# Side-chain changes in an antibody against acyl carrier protein

Acyl carrier protein is a small, acidic protein that carries growing acyl chains during fatty acid synthesis. The target here came from Bacillota, and its site comprised helices and adjoining loops, with acidic side chains around a small nonpolar patch and a lysine to one side.

Target sequence: MAFDKIREIIVEQLKVDIDSVTMNTDLLKDLEADSLDAAEILVAIEEEYDIEIPEEEADKFQKVADIVNYVEENR

Starting antibody Fv: VH: EVQLVQSGAEVKKPGSSVKVSCKASGGSLYHRSVSWVRQAPGQGLEWMGAIIPVLDTTNYAQKFQGRVTITADESTSTAYMELSSLRSEDTAVYYCARQLFFPHPLAYWGQGTLVTVSS VL: NFMLTQPHSVSESPGKTVTISCTRSSGSITREFVQWYQQRPGSAPTTVIYEDNTRPSGVPDRFSGSIDSSSNSASLTISGLKTEDEADYYCQSFDRSTRALVFGGGTKLTVL

Computed backbone of the complex, before any changes:
């Protein structure tokens, strides 16, 4: 469930093909997002789920799955 | 639903500064991007800059770099735009507009603030 | 670092269809989403199309947006024109390299 919405947020932010976003996708390497794009995506996710993602947790995220798992555990 | 309410019209002398406020009701600006857009009489829309408070990030259009300062006060849900060294060509309606994030649309607009610069 | 060029004005009769173009000067129009705003005299703009071709709630389905990569342009199409559609229309995109919003010059639509 969270994956689908998180994928929508990523697609809107980066204007990438929805099929290019999977649980194993790396935002920086696979989608060529810069660090500001990644930060904006995380802020959008915080708003969607009404959660806070501490900077030290966000720094550990590499793949979409890392974000999805954090959201599922903290929502 | 979010409403943006801007400060009232101002009449300014050349060389002075103006600071326009934009208060959001029904939500915080902390996790939002707030843009400032101006429109001279009979002219089009001109983006001036934006702030994303949660990221402590401001960005200014090159034309206004050095003259514009955009800030936000999260405790009052208010954004500010200050334009210095005013000239007559700065006479315009100044809008604040809120978007979720770049590149989202400017979904909520303030009512506009007329700033008149005259000698 | 690009411009969006719109015709200064367009006009058409009630019930007819009009298309307003928005041509990007450099880089591909498909690289970033295009938004369209309507501005009636004395009012703030409102969104009529976002993300190239999506209508916000409350915008009639006679408003549509499209992208033509071959001409490097976006278009706003309004079918079944009504007198209330008379307004200024602006396209807007995003310059990711400078993180700036870019507006087109605006198009005055006259319905007569």
């Amino acid at each position: 469930m969270a994956f689908d919405k998180i994928r929508e947020i990523i697609v809107e932010q980066l204007k990438v093909d929805i099929d290019s976003v999977t649980m194993n996708t790396d935002l920086l390497k696979d989608l060529e997002a810069d660090s500001l794009d990644a930060a904006e995506i995380l802020v959008a996710i915080e708003e969607e789920y009404d959660i806070e993602i501490p900077e030290e947790e966000a720094d550990k995220f590499q793949k979409v799955a890392d974000i999805v798992n954090y959201v599922e555990e903290n929502r | 639903e979010v409403q943006l309410v801007q400060s009232g019209a101002e009449v300014k002398k050349p060389g002075s500064s103006v600071k326009v406020s934009c208060k959001a009701s029904g939500g915080s600006l902390y996790h939002r991007s707030v843009s400032w857009v101006r429109q001279a009489p009979g002219q089009g829309l001109e983006w001036m800059g934006a702030i994303i408070p949660v990221l402590d990030t401001t960005n200014y259009a090159q034309k206004f770099q050095g003259r514009v300062t955009i800030t936000a006060d999260e405790s009052t849900s208010t954004a500010y735009m200050e334009l210095s060294s005013l000239r007559s060509e700065d006479t315009a309606v100044y809008y604040c507009a809120r978007q979720l994030f770049f590149p989202h649309p400017l979904a909520y607009w303030g009512q506009g603030t007329l700033v008149t610069v005259s000698s | 670092n690009f411009m969006l060029t719109q015709p200064h004005s367009v006009s058409e009769s009630p019930g007819k269809t009009v298309t307003i173009s928005c041509t990007r000067s450099s880089g591909s129009i498909t690289r970033e989403f295009v938004q369209w705003y309507q501005q009636r005299p004395g009012s703030a703009p409102t969104t009529v199309i976002y993300e190239d071709n999506t209508r916000p709630s409350g915008v009639p389905d006679r408003f549509s947006g499209s992208i033509d990569s071959s001409s490097n342009s976006a278009s706003l199409t309004i079918s079944g024109l009504k007198t209330e559609d008379e307004a200024d229309y602006y396209c807007q995109s995003f310059d990711r390299s400078t993180r700036a919003l870019v507006f087109g010059g605006g198009t005055k639509l006259t319905v007569l």

All structures and binding changes were predicted computationally, and none was confirmed by measurement. Residues are numbered sequentially along each chain. Each mutant was made from, and compared with, the best design so far, called the template.

## 1. Light-chain Ile29 and Glu32

Substituting tryptophan for both light-chain Ile29 and Glu32, in CDR-L1, greatly reduced predicted affinity. Ile29 had grazed target Lys15, and Glu32 had shared a backbone hydrogen bond with it. The mutant could not be placed reliably on the target. Two bulky rings may have distorted the loop, but their effects could not be separated.

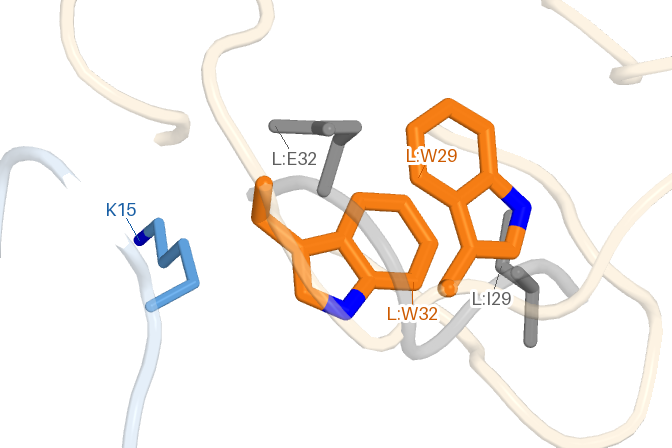
Tryptophan in place of light-chain Ile29 and Glu32, near target Lys15, with old side chains gray, new ones orange and the target blue. These views use one predicted model apiece and draw its polar contacts as dashes; a bond that most other predictions lack is treated as absent in the text.

## 2. Heavy-chain Val54

Alanine in place of heavy-chain Val54, in CDR-H2, was modeled, and it appeared to impair binding severely. Valine had rested against target Val43 in the nonpolar patch, whereas alanine gave no dependable complex. This template may have needed the nonpolar contact supplied by the larger side chain.

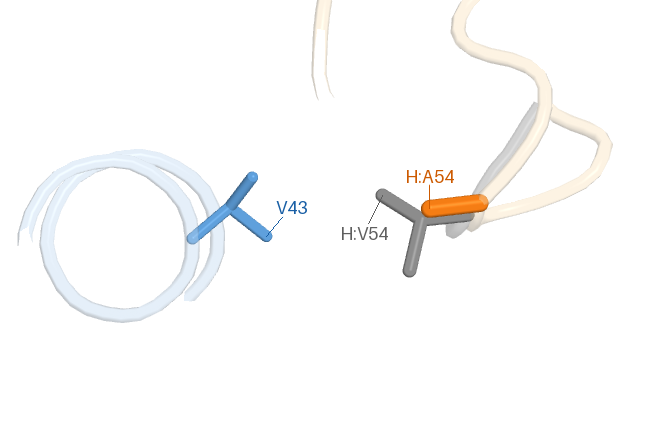
Alanine in place of heavy-chain Val54, overlaid on the template's pose near target Val43.

## 3. Light-chain Glu51

With histidine in place of light-chain Glu51, in CDR-L2, predicted affinity was much lower. The glutamate had lain against target Glu12 despite their like charges. Removing that repulsion might seem helpful, yet the mutant's binding position was uncertain, suggesting that fit mattered as well as charge.

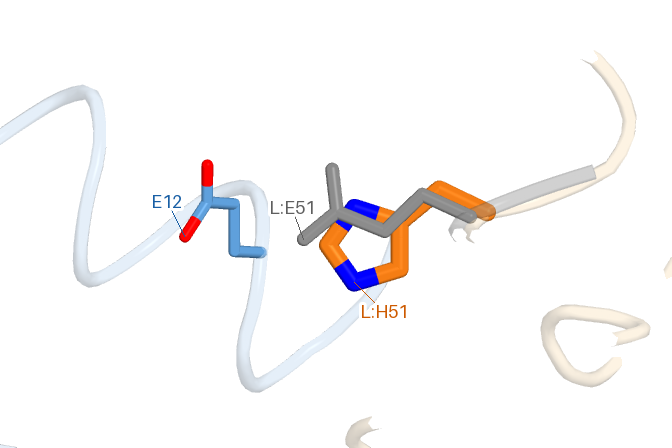
Histidine in place of light-chain Glu51, near target Glu12.

## 4. Heavy-chain Phe101 and Phe102

Proline in place of heavy-chain Phe101, with glycine in place of Phe102, enhanced predicted affinity. In CDR-H3, Phe101 had contacted target Val43 and Ala44, and Phe102 had brushed Glu40. Proline only grazed target Ala44, and glycine Gln13, while heavy-chain His31 lost its hydrogen bond to target Glu47.

These sparser contacts did not explain the gain. Because proline restricts a backbone and glycine frees it, the pair may have favored a more suitable loop shape. This mutant became the template.

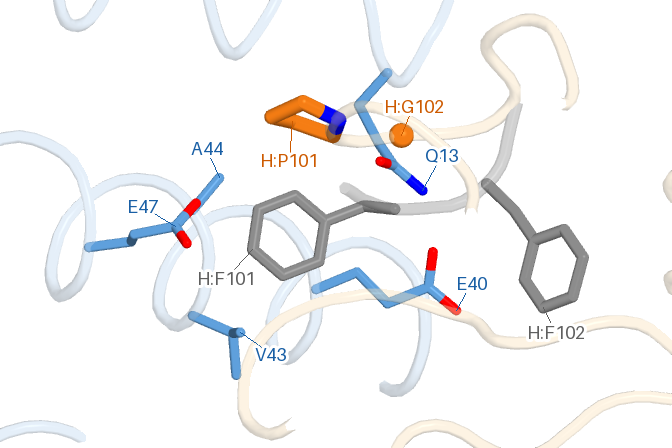
Proline and glycine in place of heavy-chain Phe101 and Phe102, near target Gln13, Glu40, Val43 and Ala44.

## 5. Light-chain Phe33

The change modeled here was proline in place of light-chain Phe33, and it appeared to weaken binding greatly. This CDR-L1 ring had lain against target Glu12 and Lys15. No reliable complex emerged with proline, which offers less contact surface and may also have strained the backbone.

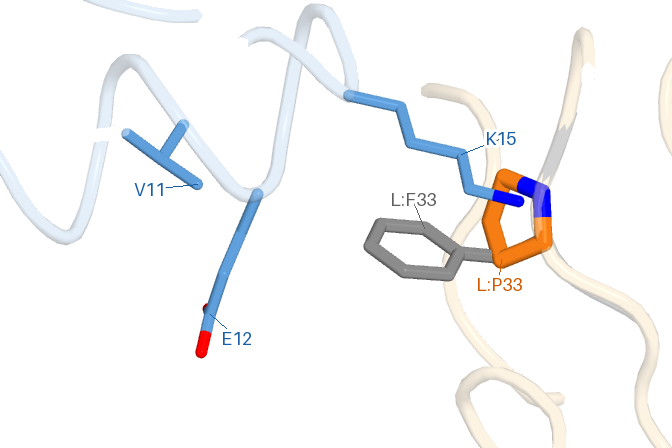
Proline in place of light-chain Phe33, overlaid on the template's pose near target Val11, Glu12 and Lys15.

## 6. Light-chain Arg96

After alanine was put in place of light-chain Arg96, in CDR-L3, computed affinity was far lower. Arginine had formed a salt bridge with target Asp37 and a hydrogen bond to the backbone of Gln13. A methyl side chain can make neither, which probably explains why the mutant had no well-defined position.

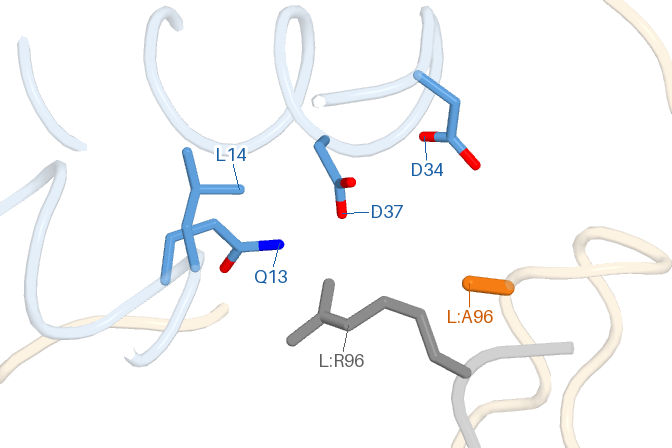
Alanine in place of light-chain Arg96, near target Gln13 and Asp37.

## 7. Heavy-chain Leu55 and light-chain Phe33

Glycine in place of both heavy-chain Leu55 and light-chain Phe33 sharply reduced predicted affinity. Leu55, in CDR-H2, had covered target Ala39 and Val43, while Phe33 had met Glu12 and Lys15. The complex became uncertain, plausibly through lost packing, although neither change could be blamed individually.

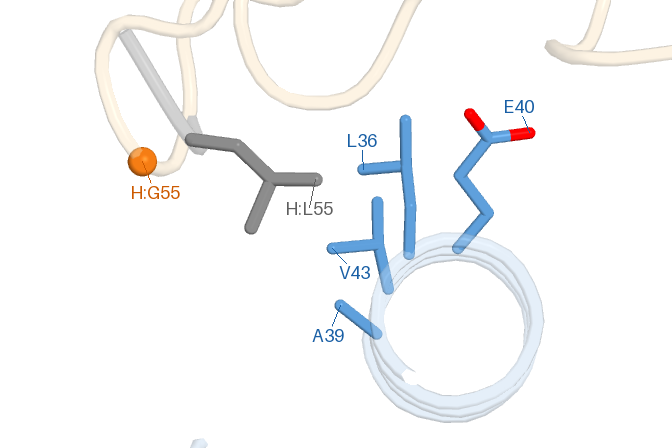
Glycine in place of heavy-chain Leu55, overlaid on the template's pose near target Ala39 and Val43.

## 8. Heavy-chain Leu55

When arginine in place of heavy-chain Leu55 was modeled, binding appeared much weaker. No trustworthy arrangement replaced leucine's contacts with target Ala39 and Val43. Although the target was acidic overall, these residues were nonpolar and probably made poor partners for a charged group.

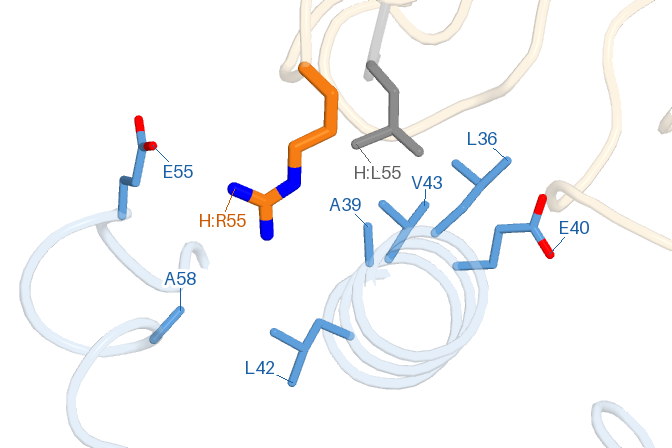
Arginine in place of heavy-chain Leu55, near target Ala39, Glu40 and Val43.

## 9. Heavy-chain Val54

With alanine in place of heavy-chain Val54, now alongside Pro101 and Gly102, predicted affinity was much higher. Alanine kept the contact with target Val43. Heavy-chain His31 gained a hydrogen bond to target Glu46, and Pro101 settled against target Glu40 and Val43. Heavy-chain Arg32 and Ile52 lost their packing against target Glu47 and Glu40, respectively.

The same change had been strongly unfavorable in mutant 2, so its effect depended on the CDR-H3 sequence. Perhaps the smaller side chain let the heavy chain reseat only once the two phenylalanines were gone. This mutant became the template.

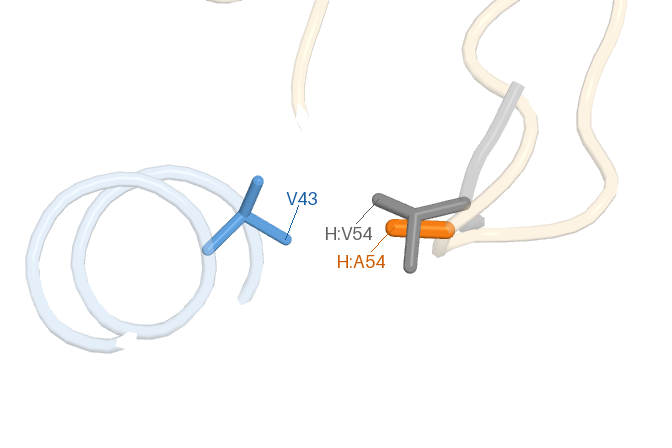
Alanine in place of heavy-chain Val54, near target Val43.

## 10. Light-chain Asp52

Threonine in place of light-chain Asp52, in CDR-L2, greatly reduced expected affinity. Aspartate had formed a salt bridge with target Lys15. Neutral threonine could not supply that charge pairing, a likely reason that the mutant could not be positioned with confidence.

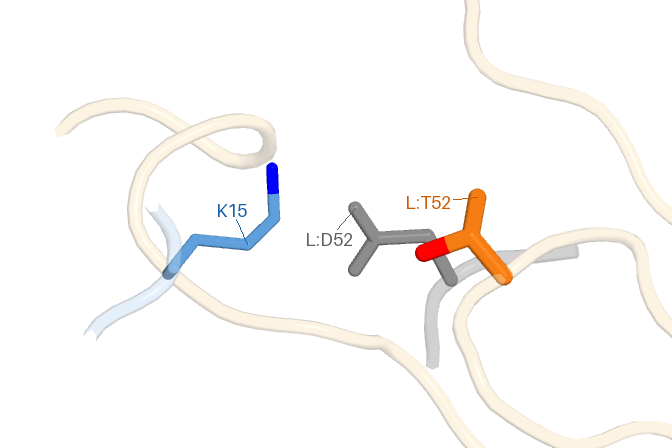
Threonine in place of light-chain Asp52, near target Lys15.

## 11. Heavy-chain Pro101 and light-chain Phe33

Asparagine in place of heavy-chain Pro101 was modeled with arginine in place of light-chain Phe33, and binding appeared severely impaired. Proline had contacted target Glu40 and Val43 and shared a backbone hydrogen bond with Gln13, while Phe33 had lain against Glu12 and Lys15. The new contacts were uncertain. A looser CDR-H3, loss of the aromatic ring, or both could have been responsible.

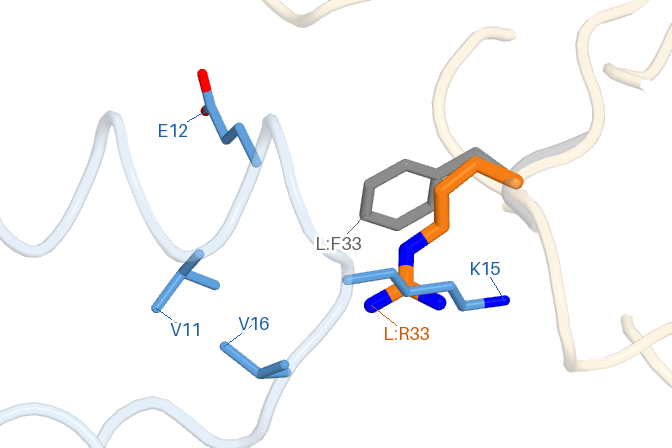
Arginine in place of light-chain Phe33, overlaid on the template's pose near target Glu12 and Lys15.

## 12. Light-chain Arg96

With phenylalanine in place of light-chain Arg96, predicted affinity was far lower. The links to target Gln13 and Asp37 gave way to an ill-defined complex. Phenylalanine retained bulk that alanine had lacked, suggesting that size could not replace charge and hydrogen bonding.

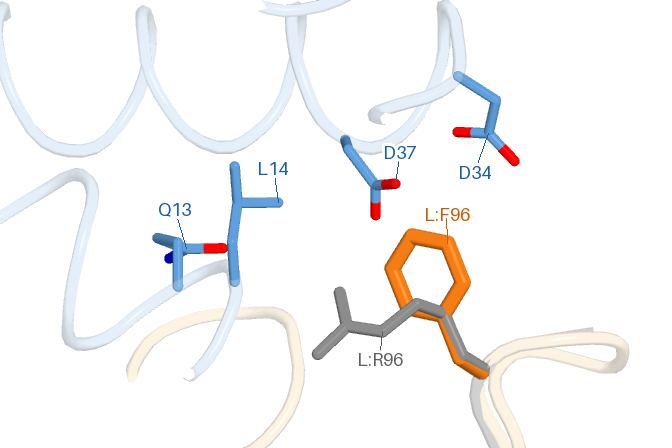
Phenylalanine in place of light-chain Arg96, overlaid on the template's pose near target Gln13 and Asp37.

## 13. Heavy-chain Tyr30 and light-chain Arg31

Arginine in place of heavy-chain Tyr30, with serine in place of light-chain Arg31, greatly reduced computed affinity. Tyr30, in CDR-H1, had made no consistent target contact, and Arg31, in CDR-L1, had only brushed target Lys15. The mutant gave no reliable complex, a result that such marginal contacts did not explain.

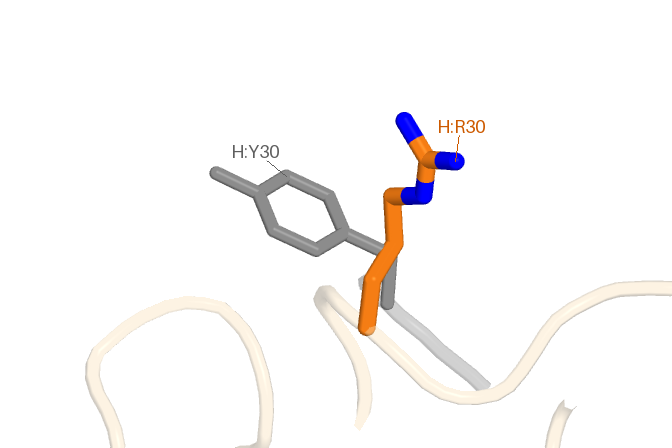
Arginine in place of heavy-chain Tyr30, overlaid on the template's pose with no target residue close enough to draw.

## 14. Light-chain Glu51

Aspartate in place of light-chain Glu51 was modeled, and it appeared to impair binding. The shorter side chain lost its packing against target Glu12 but kept a like charge nearby. New contacts from heavy-chain Arg32 to target Glu47, and from heavy-chain Ile52 and Leu55 to target Glu40, did not compensate. Together with mutant 3, this suggested that glutamate's reach and shape mattered.

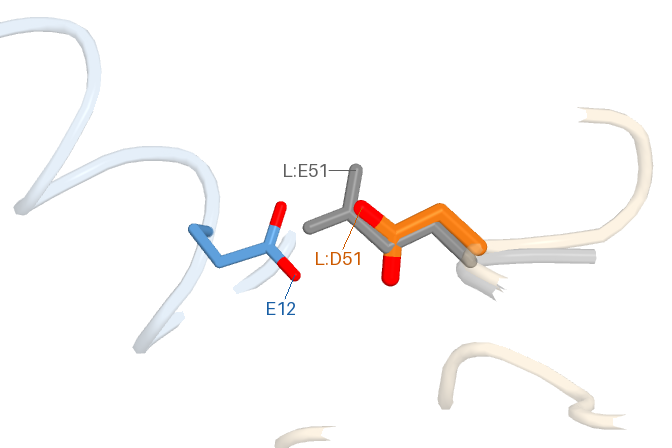
Aspartate in place of light-chain Glu51, near target Glu12.

## 15. Light-chain Arg96

After tryptophan was put in place of light-chain Arg96, expected affinity was much lower. No convincing binding arrangement was found. Tryptophan can donate a hydrogen bond, but its rigid, neutral ring probably could not engage target Gln13 and Asp37 as arginine had.

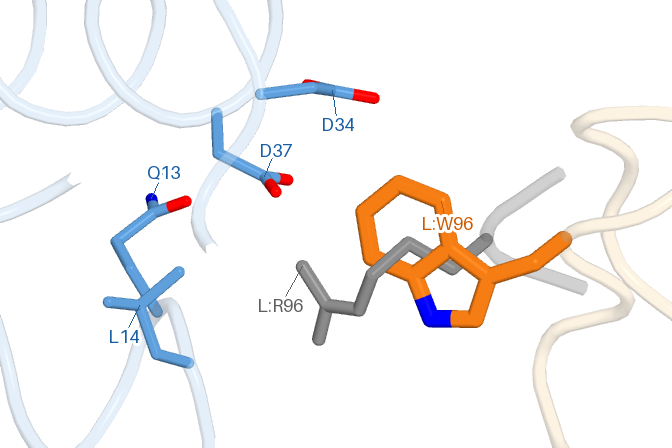
Tryptophan in place of light-chain Arg96, overlaid on the template's pose near target Gln13 and Asp37.

## 16. Heavy-chain Arg32

Tyrosine in place of heavy-chain Arg32, in CDR-H1, enhanced predicted affinity. Arginine had formed a salt bridge with target Glu47; tyrosine both hydrogen-bonded to that residue and lay against it. Heavy-chain Pro101 lost its contact with target Val43. Water competes strongly for charged groups, so a hydrogen bond supported by packing may have been worth more than this salt bridge. This mutant became the template.

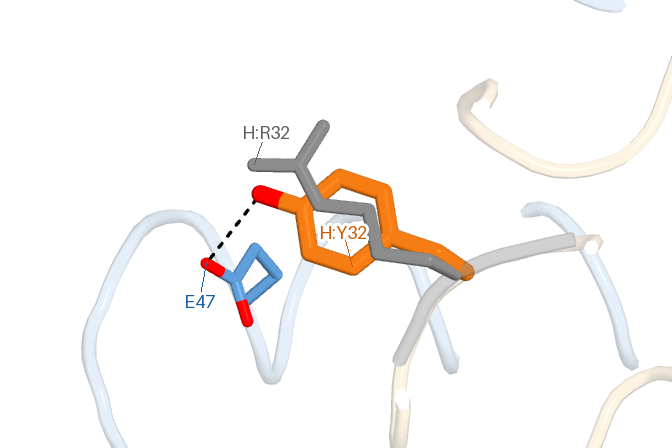
Tyrosine in place of heavy-chain Arg32, near target Glu47.

## 17. Heavy-chain Pro101 and light-chain Glu32

Phenylalanine in place of heavy-chain Pro101 was modeled with serine in place of light-chain Glu32, and binding appeared greatly weakened. Proline had contacted target Glu40 and shared a backbone hydrogen bond with Gln13. Phenylalanine lacked that bond but touched target Gln13, Glu40, Val43 and Ala44. Serine gained a backbone hydrogen bond with target Lys15, which glutamate had only grazed in this template.

Heavy-chain Leu55 also reached target Glu40, but heavy-chain His31 lost its bond and packing with target Glu46. The lost interactions may have outweighed the added ones, although neither change was tested alone. The template was kept.

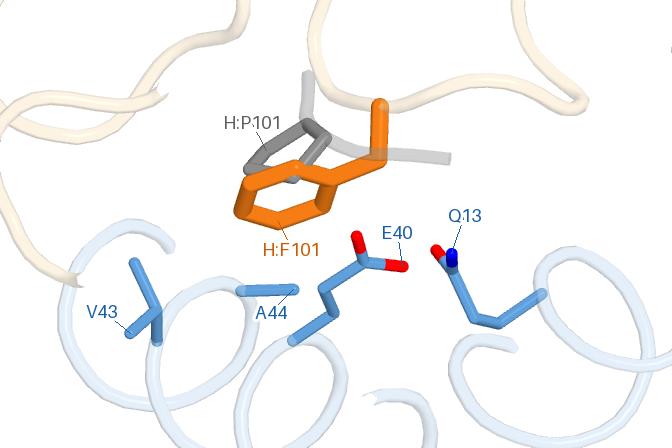
Phenylalanine in place of heavy-chain Pro101, near target Gln13, Glu40, Val43 and Ala44.

## The resulting design and the target's preferences

Mutant 16 was the best overall, with a confidently modeled interface and much stronger predicted binding than the start. It carried heavy-chain Tyr32, Ala54, Pro101 and Gly102, with the light chain unchanged.

Final sequence: VH: EVQLVQSGAEVKKPGSSVKVSCKASGGSLYHYSVSWVRQAPGQGLEWMGAIIPALDTTNYAQKFQGRVTITADESTSTAYMELSSLRSEDTAVYYCARQLPGPHPLAYWGQGTLVTVSS VL: NFMLTQPHSVSESPGKTVTISCTRSSGSITREFVQWYQQRPGSAPTTVIYEDNTRPSGVPDRFSGSIDSSSNSASLTISGLKTEDEADYYCQSFDRSTRALVFGGGTKLTVL

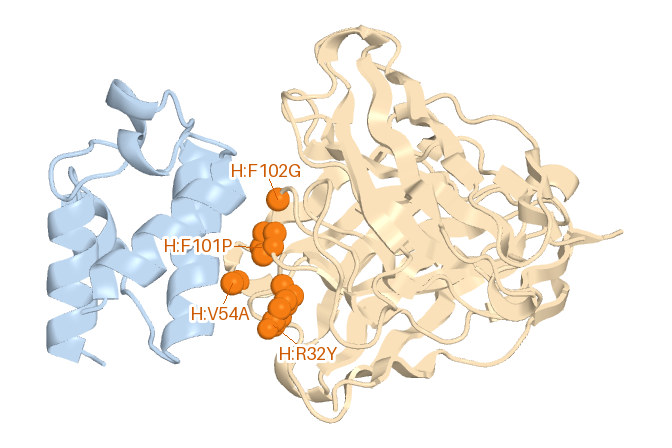
The final complex, with the target pale blue, the antibody pale orange and side chains differing from the start as orange spheres.

In the light chain, the predictions favored complementary charges: Arg96 for target Asp37, and Asp52 for target Lys15. They also favored aromatic Phe33 against target Glu12 and Lys15, and the full length of Glu51 beside target Glu12. Light-chain Thr30 bonded to target Lys15, and Arg99 paired with target Asp37 and Glu40, but neither was varied.

In the heavy chain, they favored nonpolar Leu55 over target Ala39 and Val43, a hydrogen-bonding ring at position 32 for target Glu47, and the Pro101–Gly102 pair. Small Ala54 was favored only with that pair present. Three unvaried heavy-chain residues completed the interface: His31 at target Val43, Glu46 and Glu47, and Pro103 and His104 around target Gln13.

The predictions argued against neutralizing the tested light-chain salt bridges, putting charge on the nonpolar patch, or judging a change by added contacts alone.